Q: What are the two proteins, and how does the starting design sit?

A: The target is an antitoxin Xre-like helix-turn-helix domain-containing protein from Pseudomonas.

Target sequence: MSQAPPARTPSTKDAGAVALRTAVTIMERWKATPKEIENTLRISRSTYSRVKEQGRTVSLDDDQLARISLILNVHGALRTVFDNPENVYGFPRMANDNDFFEGRTPLEIMATGSFINLYETFRRIDALRGAQW

Starting minibinder: MIEKMREMLKEGGFNSLVDMLAYVMAFKKEYKDKMEDLGKSFIAQIIAQAEDVLYDMLKDDVEEGKDSDDEDVEEIKEVLELYKAKQ

Folding the sequences together gives this model.
Amino acid sequence: MSQAPPARTPSTKDAGAVALRTAVTIMERWKATPKEIENTLRISRSTYSRVKEQGRTVSLDDDQLARISLILNVHGALRTVFDNPENVYGFPRMANDNDFFEGRTPLEIMATGSFINLYETFRRIDALRGAQW
Amino acid sequence: MIEKMREMLKEGGFNSLVDMLAYVMAFKKEYKDKMEDLGKSFIAQIIAQAEDVLYDMLKDDVEEGKDSDDEDVEEIKEVLELYKAKQ
């Protein structure tokens, strides 16, 4: 039984690790702290450390994958709304007065760890581009 | 470039955004049938999203360093051109 090849095989865990690392990279460009990243994506400190290390895989459940997808969607919405990287990566740190954010930043709301808060944050940002039709 | 991507997969290393984009491109190519099955799952959706995001972030990085003669920047530009040609 020790005949398993030493060469790695691309797997869904490898794909998950790249997706997670992509979401983490986005959040780091937002200047999110490690704690904010861990809370938003519902990953442990050890998972956060592993994904930043080269060649490490991670096991993710559907809730974590959905949160990763929402972070990627938030980035996509920001790219649609703003013309320049300063606003694309800066907006999550900007206080927002609307009835959902109530003076808090989108990042603060996402980092509560609530999936509903993360989803609503995406929807509110995505709606900014809808004002243009 | 494809051969470099396969070597990175064998060594399990993703040193940079370029490496990550190269991996996603290679993953999609090697697992075309698996991607069809994954089209009903979060991972397939997420991989497609990750590819777009990685391309965007690399474009930002190249624009920030566009006056640089650094060989690393030239390598990034080559990968971005391969990605655009694949689209």

All structures and binding effects here are computed, not measured in a laboratory. The binder's helix 2 lies against target A15, V18 and T22. Its helix 4 runs past target L65, L72 and I26, and its acidic D56, D60 and D61 meet target R79 and R29. This design is the first parent sequence, the baseline for substitutions in the binder.

Q: What does F27Y/E30A/F42I do?

A: It is predicted to leave the complex about as stable, so the parent sequence stays. Y27 keeps the contact with target A15 and reaches P10, which A30 only grazes. I42 rests on target L65, as the phenylalanine does.

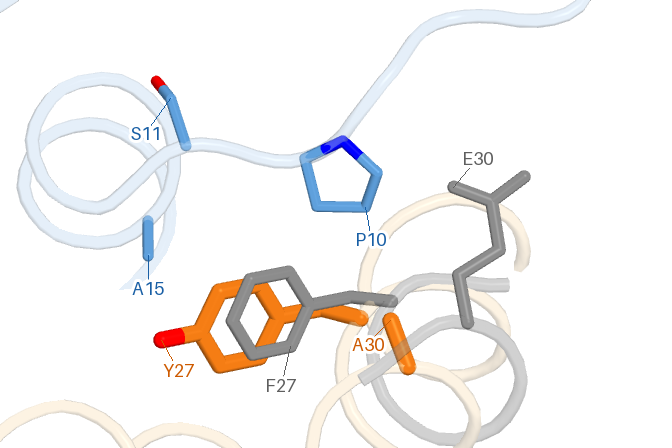
F27Y and E30A near target P10, S11 and A15, with old side chains gray, new ones orange and target residues blue. In every panel, a dashed line is a polar contact in that particular model; the description keeps to bonds found in a majority of the models.

Q: And N15D/Y31E/V53L?

A: This variant is predicted to destabilize the complex and is dropped. It has no reliable placement on the target. In the parent sequence, N15 hydrogen-bonds to target Q54, Y31 has no lasting contact, and V53 nestles among target T22, I26, L72 and H75. Leucine may crowd that spot, though the added negative charges could also matter.

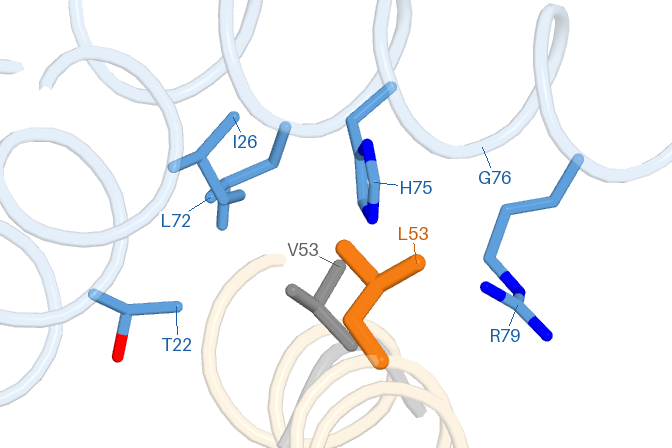
V53L among target T22, I26, L72, H75 and R79.

Q: How does K10D/G13N/Q49L fare?

A: Predicted stability hardly moves, and the parent sequence is kept. D10 brushes target A7, and N13 makes no lasting contact. L49 still leans on target L72 but cannot form the glutamine's hydrogen bonds to S69 and N73, which suggests they are dispensable or offset here.

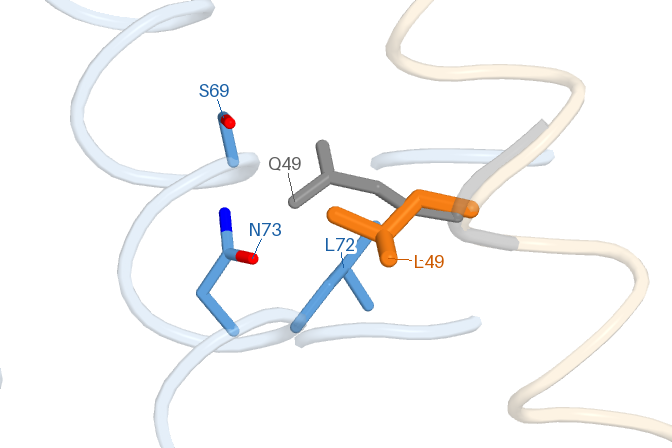
Q49L beside target S69, L72 and N73.

Q: What about F14Y/V53Q/M57H?

A: Together they are predicted to destabilize the complex, so none is retained. The model cannot place this variant with confidence. The original F14 touches target V18, while V53 and M57 flank target I26. More polar side chains may suit these greasy contacts poorly, but their effects cannot be separated.

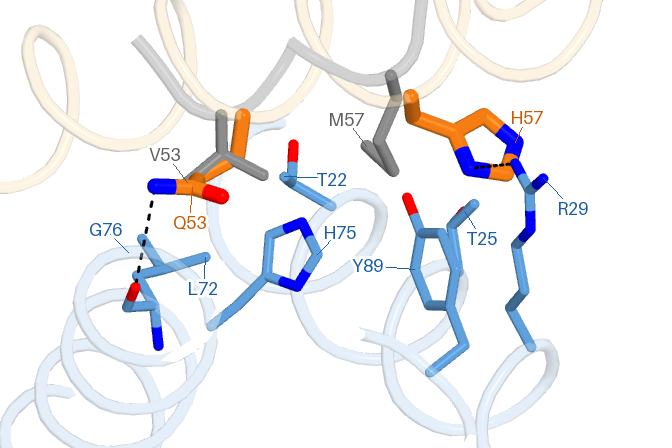
V53Q and M57H with target T22, T25, R29, L72 and H75.

Q: What happens with L9Y/I46S/L54T?

A: The complex is predicted to be strongly destabilized, and the variant is set aside without a dependable binding geometry. L9 has no lasting target contact in the parent sequence, but I46 covers target L65 and S69, and L54 meets target T22. Small hydroxyl-bearing replacements plausibly give up hydrophobic packing along helix 4.

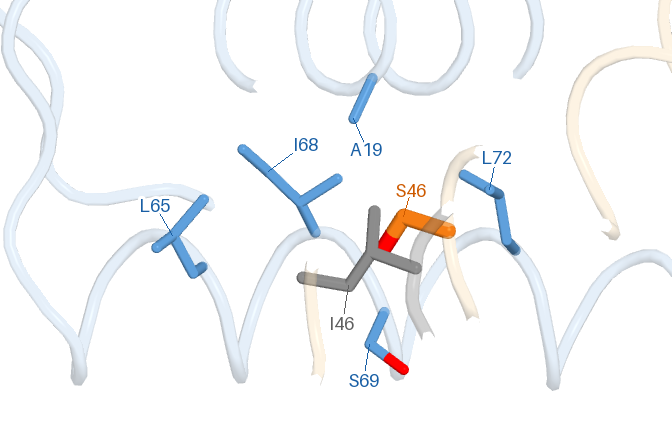
I46S facing target A19, L65, I68, S69 and L72.

Q: And G12A/L17I/V24F?

A: This set is predicted to destabilize the complex greatly and is discarded. Its position on the target is uncertain. The original G12 makes a backbone hydrogen bond with target G55, and alanine may restrict that loop's shape. L17 and V24 only skim the target, so their replacements might instead disturb the binder's own fold.

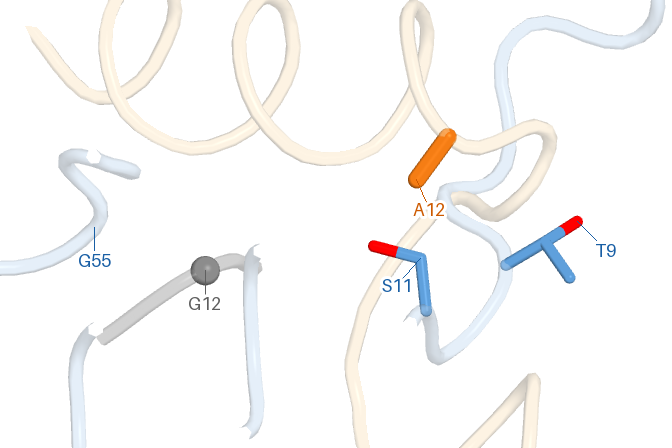
G12A near target T9, S11 and G55, with the variant laid onto the earlier design's pose.

Q: What does V53A do alone?

A: It is predicted to stabilize the complex, and this variant becomes the parent sequence. Valine presses against target T22, I26, L72 and H75, whereas alanine touches them lightly. Elsewhere, binder E30 gains contact with target P10. A smaller side chain probably lets helix 4 settle more comfortably, and alanine also favors helices more than valine does.

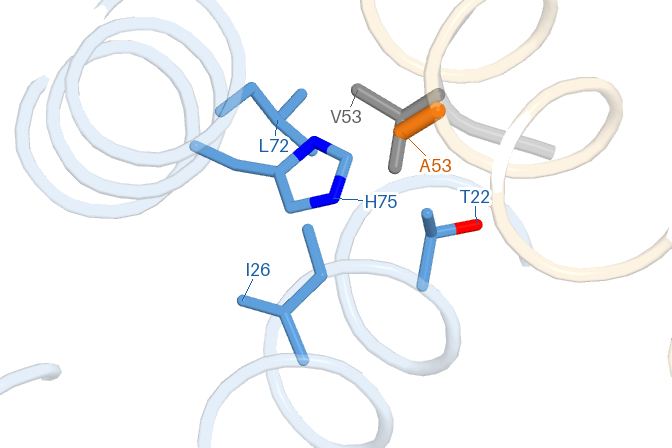
V53A among target T22, I26, L72 and H75.

Q: How about E30D?

A: No real change in stability is predicted, so E30 stays. The shorter aspartate loses touch with target R8 and P10. Binder D56 gains target H75, while F42 loses target A66. The contacts at position 30 seem to matter little.

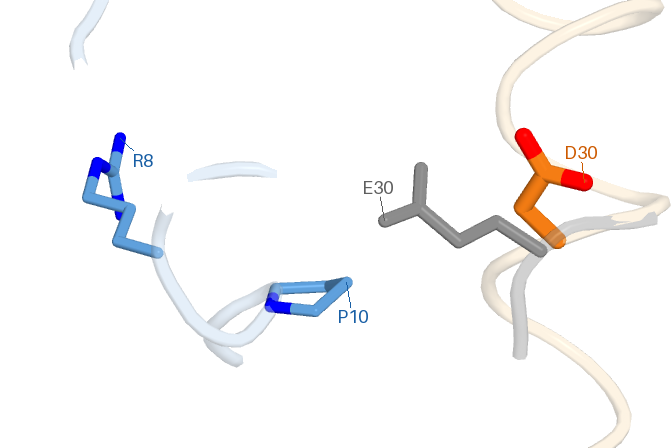
E30D near target R8 and P10.

Q: What comes of L17R/L38R/M57R?

A: The arginines are predicted to destabilize the complex severely and are not kept. No trustworthy arrangement emerges. In the parent sequence, L17 touches target T25, L38 touches target T12, and M57 lies against target T25, I26 and R29. Charged groups are costly to bury, and R57 could also repel target R29.

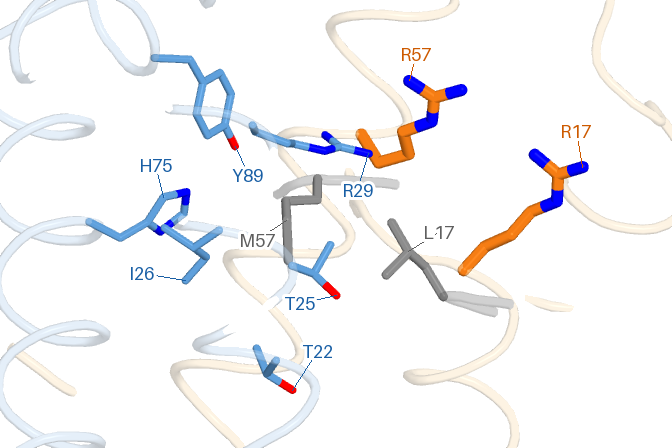
M57R and L17R near target T25, I26 and R29, with the variant laid onto the earlier design's pose.

Q: And K10F?

A: The complex is predicted to be about equally stable, and the parent sequence stands. Lysine has no lasting contact here, while phenylalanine lies against target R8. Binder E30 loses target P10, and the added aromatic contact brings no evident net benefit.

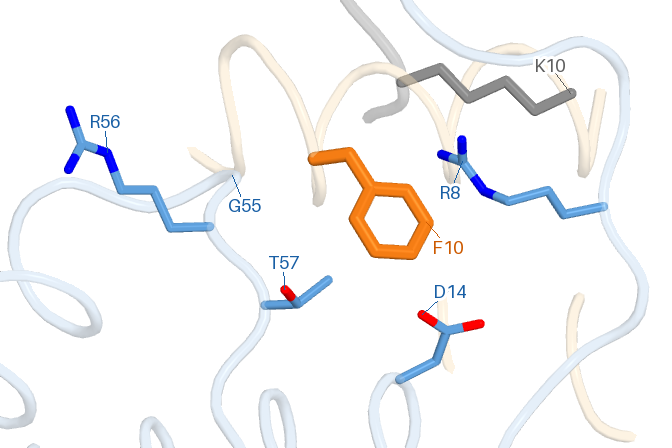
K10F near target R8, D14 and G55, with the old binder laid onto the new pose.

Q: What does R6K/F14P/I46V do?

A: It is predicted to stabilize the complex greatly, and all three substitutions enter the parent sequence. K6 reaches target P10, where arginine has no lasting contact. P14 preserves the contact with target V18 and the backbone hydrogen bond to R21, and may stiffen the loop. V46 sits more lightly than isoleucine against target L65 and S69. Binder L9 and V24 gain target D14 and V18, respectively, and G12 hydrogen-bonds to target G55, although Q49 loses its bond to target N73. The binder may seat better overall, but no single substitution can be credited.

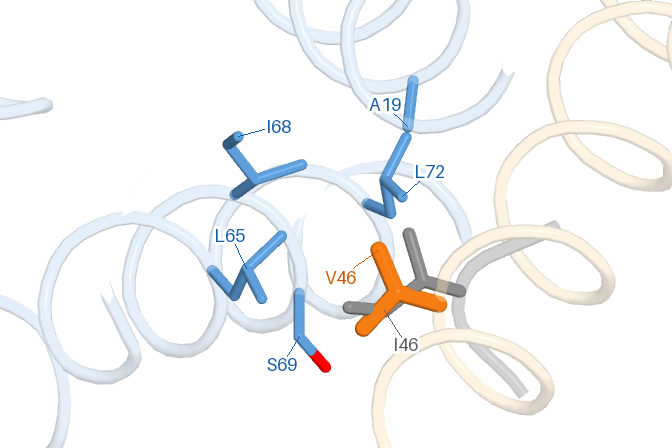
I46V facing target A19, L65, I68, S69 and L72.

Q: How does L17F/L54Q/K59T turn out?

A: A large destabilization of the complex is predicted, so the parent sequence is unchanged. The variant has no well-defined placement. Removing K59 should ease repulsion from target R79, but glutamine at 54 puts an amide where leucine meets target T22. The ring at 17, a position that only skims target T25 and R29, may also fit badly.

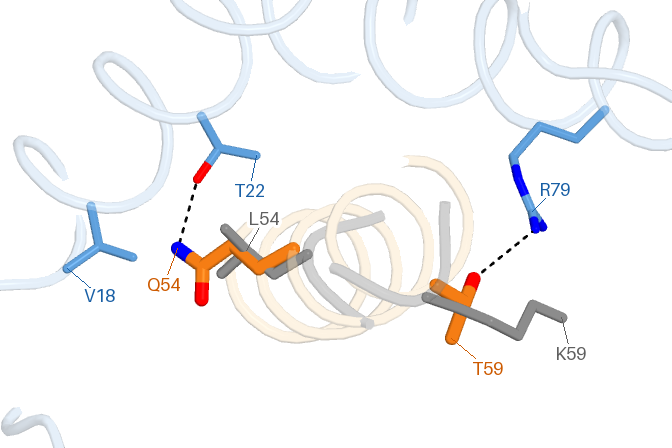
L54Q and K59T with target V18, T22 and R79.

Q: What about M20R/A53L/L54F?

A: This combination is predicted to destabilize the complex sharply and is left behind. R20 trades methionine's packing against target V18, R21 and T22 for a hydrogen bond to T25 and a salt bridge with E28. L53 presses into the spot that alanine touches lightly, and F54 spans target T22 and T25. The binder shifts, losing its links to target Q54 and G55 while gaining others. The extra bulk probably pushes it out of position despite the attractive new contacts.

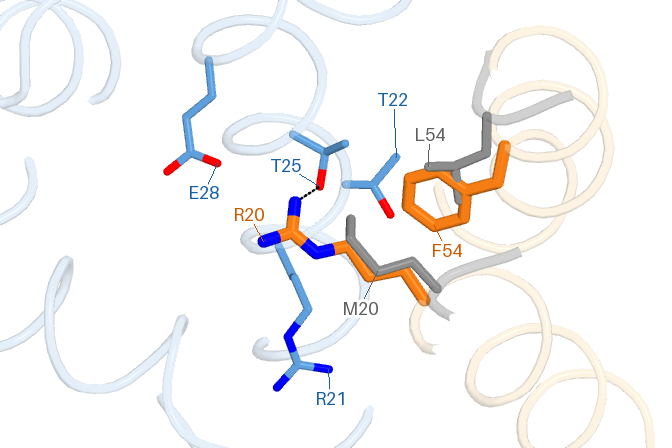
M20R and L54F near target R21, T22, T25 and E28, with the old binder laid onto the new pose.

Q: And F27Y by itself?

A: It is predicted to destabilize the complex strongly, so F27 stays. Phenylalanine lies against target S11, T12 and A15, whereas tyrosine touches P10 and A15. Binder L9 also loses target D14, though D60 gains a hydrogen bond to target Y89. The hydroxyl may not fit the ring's present seat. The earlier variant containing F27Y is neutral, so the cost apparently depends on the surrounding sequence.

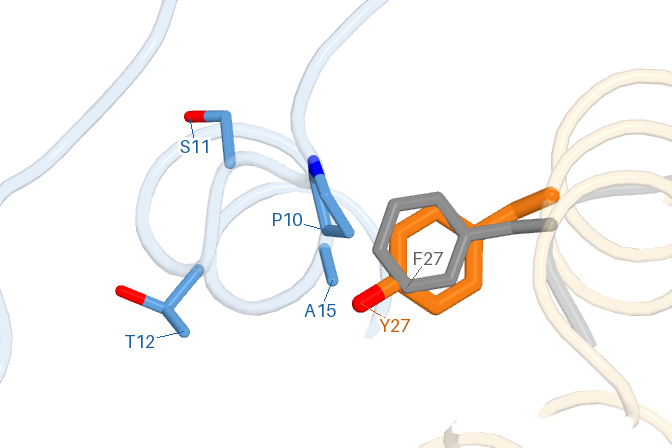
F27Y beside target P10, S11, T12 and A15.

Q: What does F42I/M57L/D60E bring?

A: These substitutions are predicted to stabilize the complex and are carried into the parent sequence. I42 keeps target L65 and A66 and adds D62. L57 keeps target I26 and R29 and exchanges T25 for H75. The longer E60 holds the salt bridge with target R79, adds one with R29 and hydrogen-bonds to Y89. Binder Y31 and K34 also gain target P10 and T12, respectively. Glutamate's reach is a plausible contributor, but it is not tested alone.

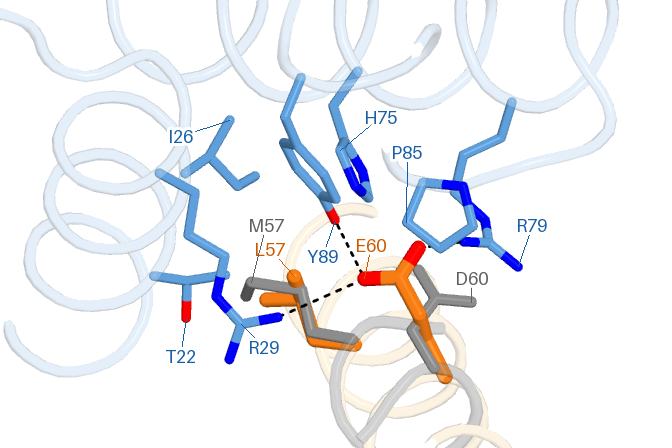
M57L and D60E with target I26, R29, H75, R79, P85 and Y89.

Q: How does M5I/N15P/V46Q fare?

A: The complex is predicted to be greatly destabilized, and the variant is not adopted. How it would sit is unclear. In the parent sequence, M5 touches target P10, N15 hydrogen-bonds to target R21, and V46 meets target L65 and S69. Proline lacks asparagine's amide side chain, and glutamine may be too long and polar for position 46.

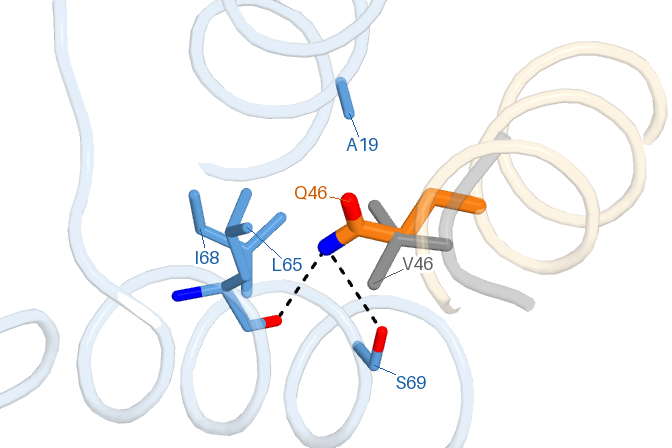
V46Q facing target A19, L65, I68 and S69.

Q: And Y23T?

A: It is predicted to destabilize the complex substantially, so Y23 remains. Tyrosine covers target D14 and V18, while threonine keeps V18 but swaps D14 for P10. Binder M5 and K6 lose target P10, and L9 loses target R8, despite new contacts elsewhere. The large ring probably helps position the target's N-terminal stretch against helix 1.

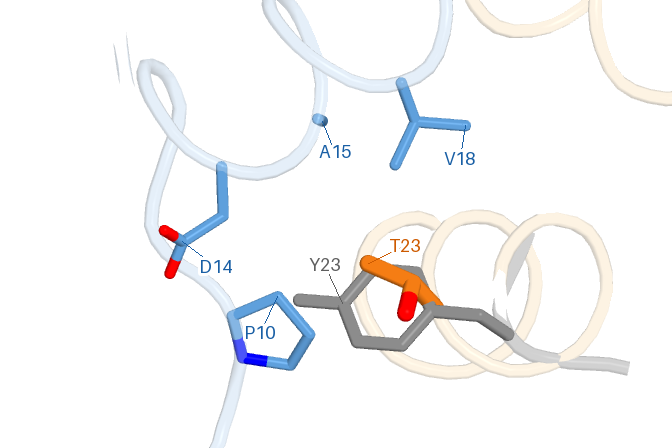
Y23T near target P10, D14, A15 and V18.

Q: Which design is best overall?

A: It is the one carrying R6K/F14P/F42I/I46V/V53A/M57L/D60E. Its complex is predicted to be far more stable than the starting one, with a confidently modelled interface.

Final sequence: MIEKMKEMLKEGGPNSLVDMLAYVMAFKKEYKDKMEDLGKSIIAQVIAQAEDALYDLLKEDVEEGKDSDDEDVEEIKEVLELYKAKQ

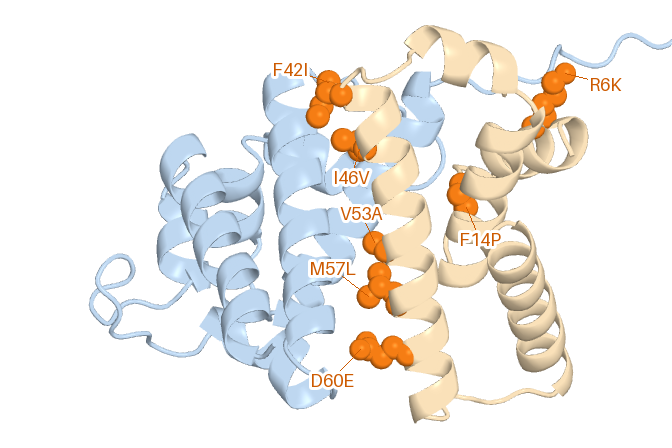
The whole final complex, with the target pale blue, the binder pale orange and side chains that differ from the start as orange spheres.

Q: What does this target want from a binder?

A: The predictions favor a close hydrophobic fit with acidic residues at one end. Along binder helix 4, they favor compact nonpolar side chains: I42 and V46 against target L65, a small A53 near target I26 and L72, and leucines at 54 and 57 against target T22 and I26. Binder D56, E60 and D61 supply negative charge for target R79 and R29.

On helix 2, they favor M20 and the aromatic Y23 and F27 over target D14, A15 and V18. The binder's P14 and N15 hold target R21 by hydrogen bonds, and helix 1 cradles target P10. Binder positions 10 and 30 look tolerant.

The predictions disfavor shrinking Y23 to threonine and, in the later setting, adding a hydroxyl to F27. They also argue against bulk at 53, polar side chains at 46 and 54, arginine at 20 or 57, and replacing L17, although those warnings rest on combined substitutions. Fit appears to matter more than added contact, since trimming position 53 alone is predicted to stabilize the complex.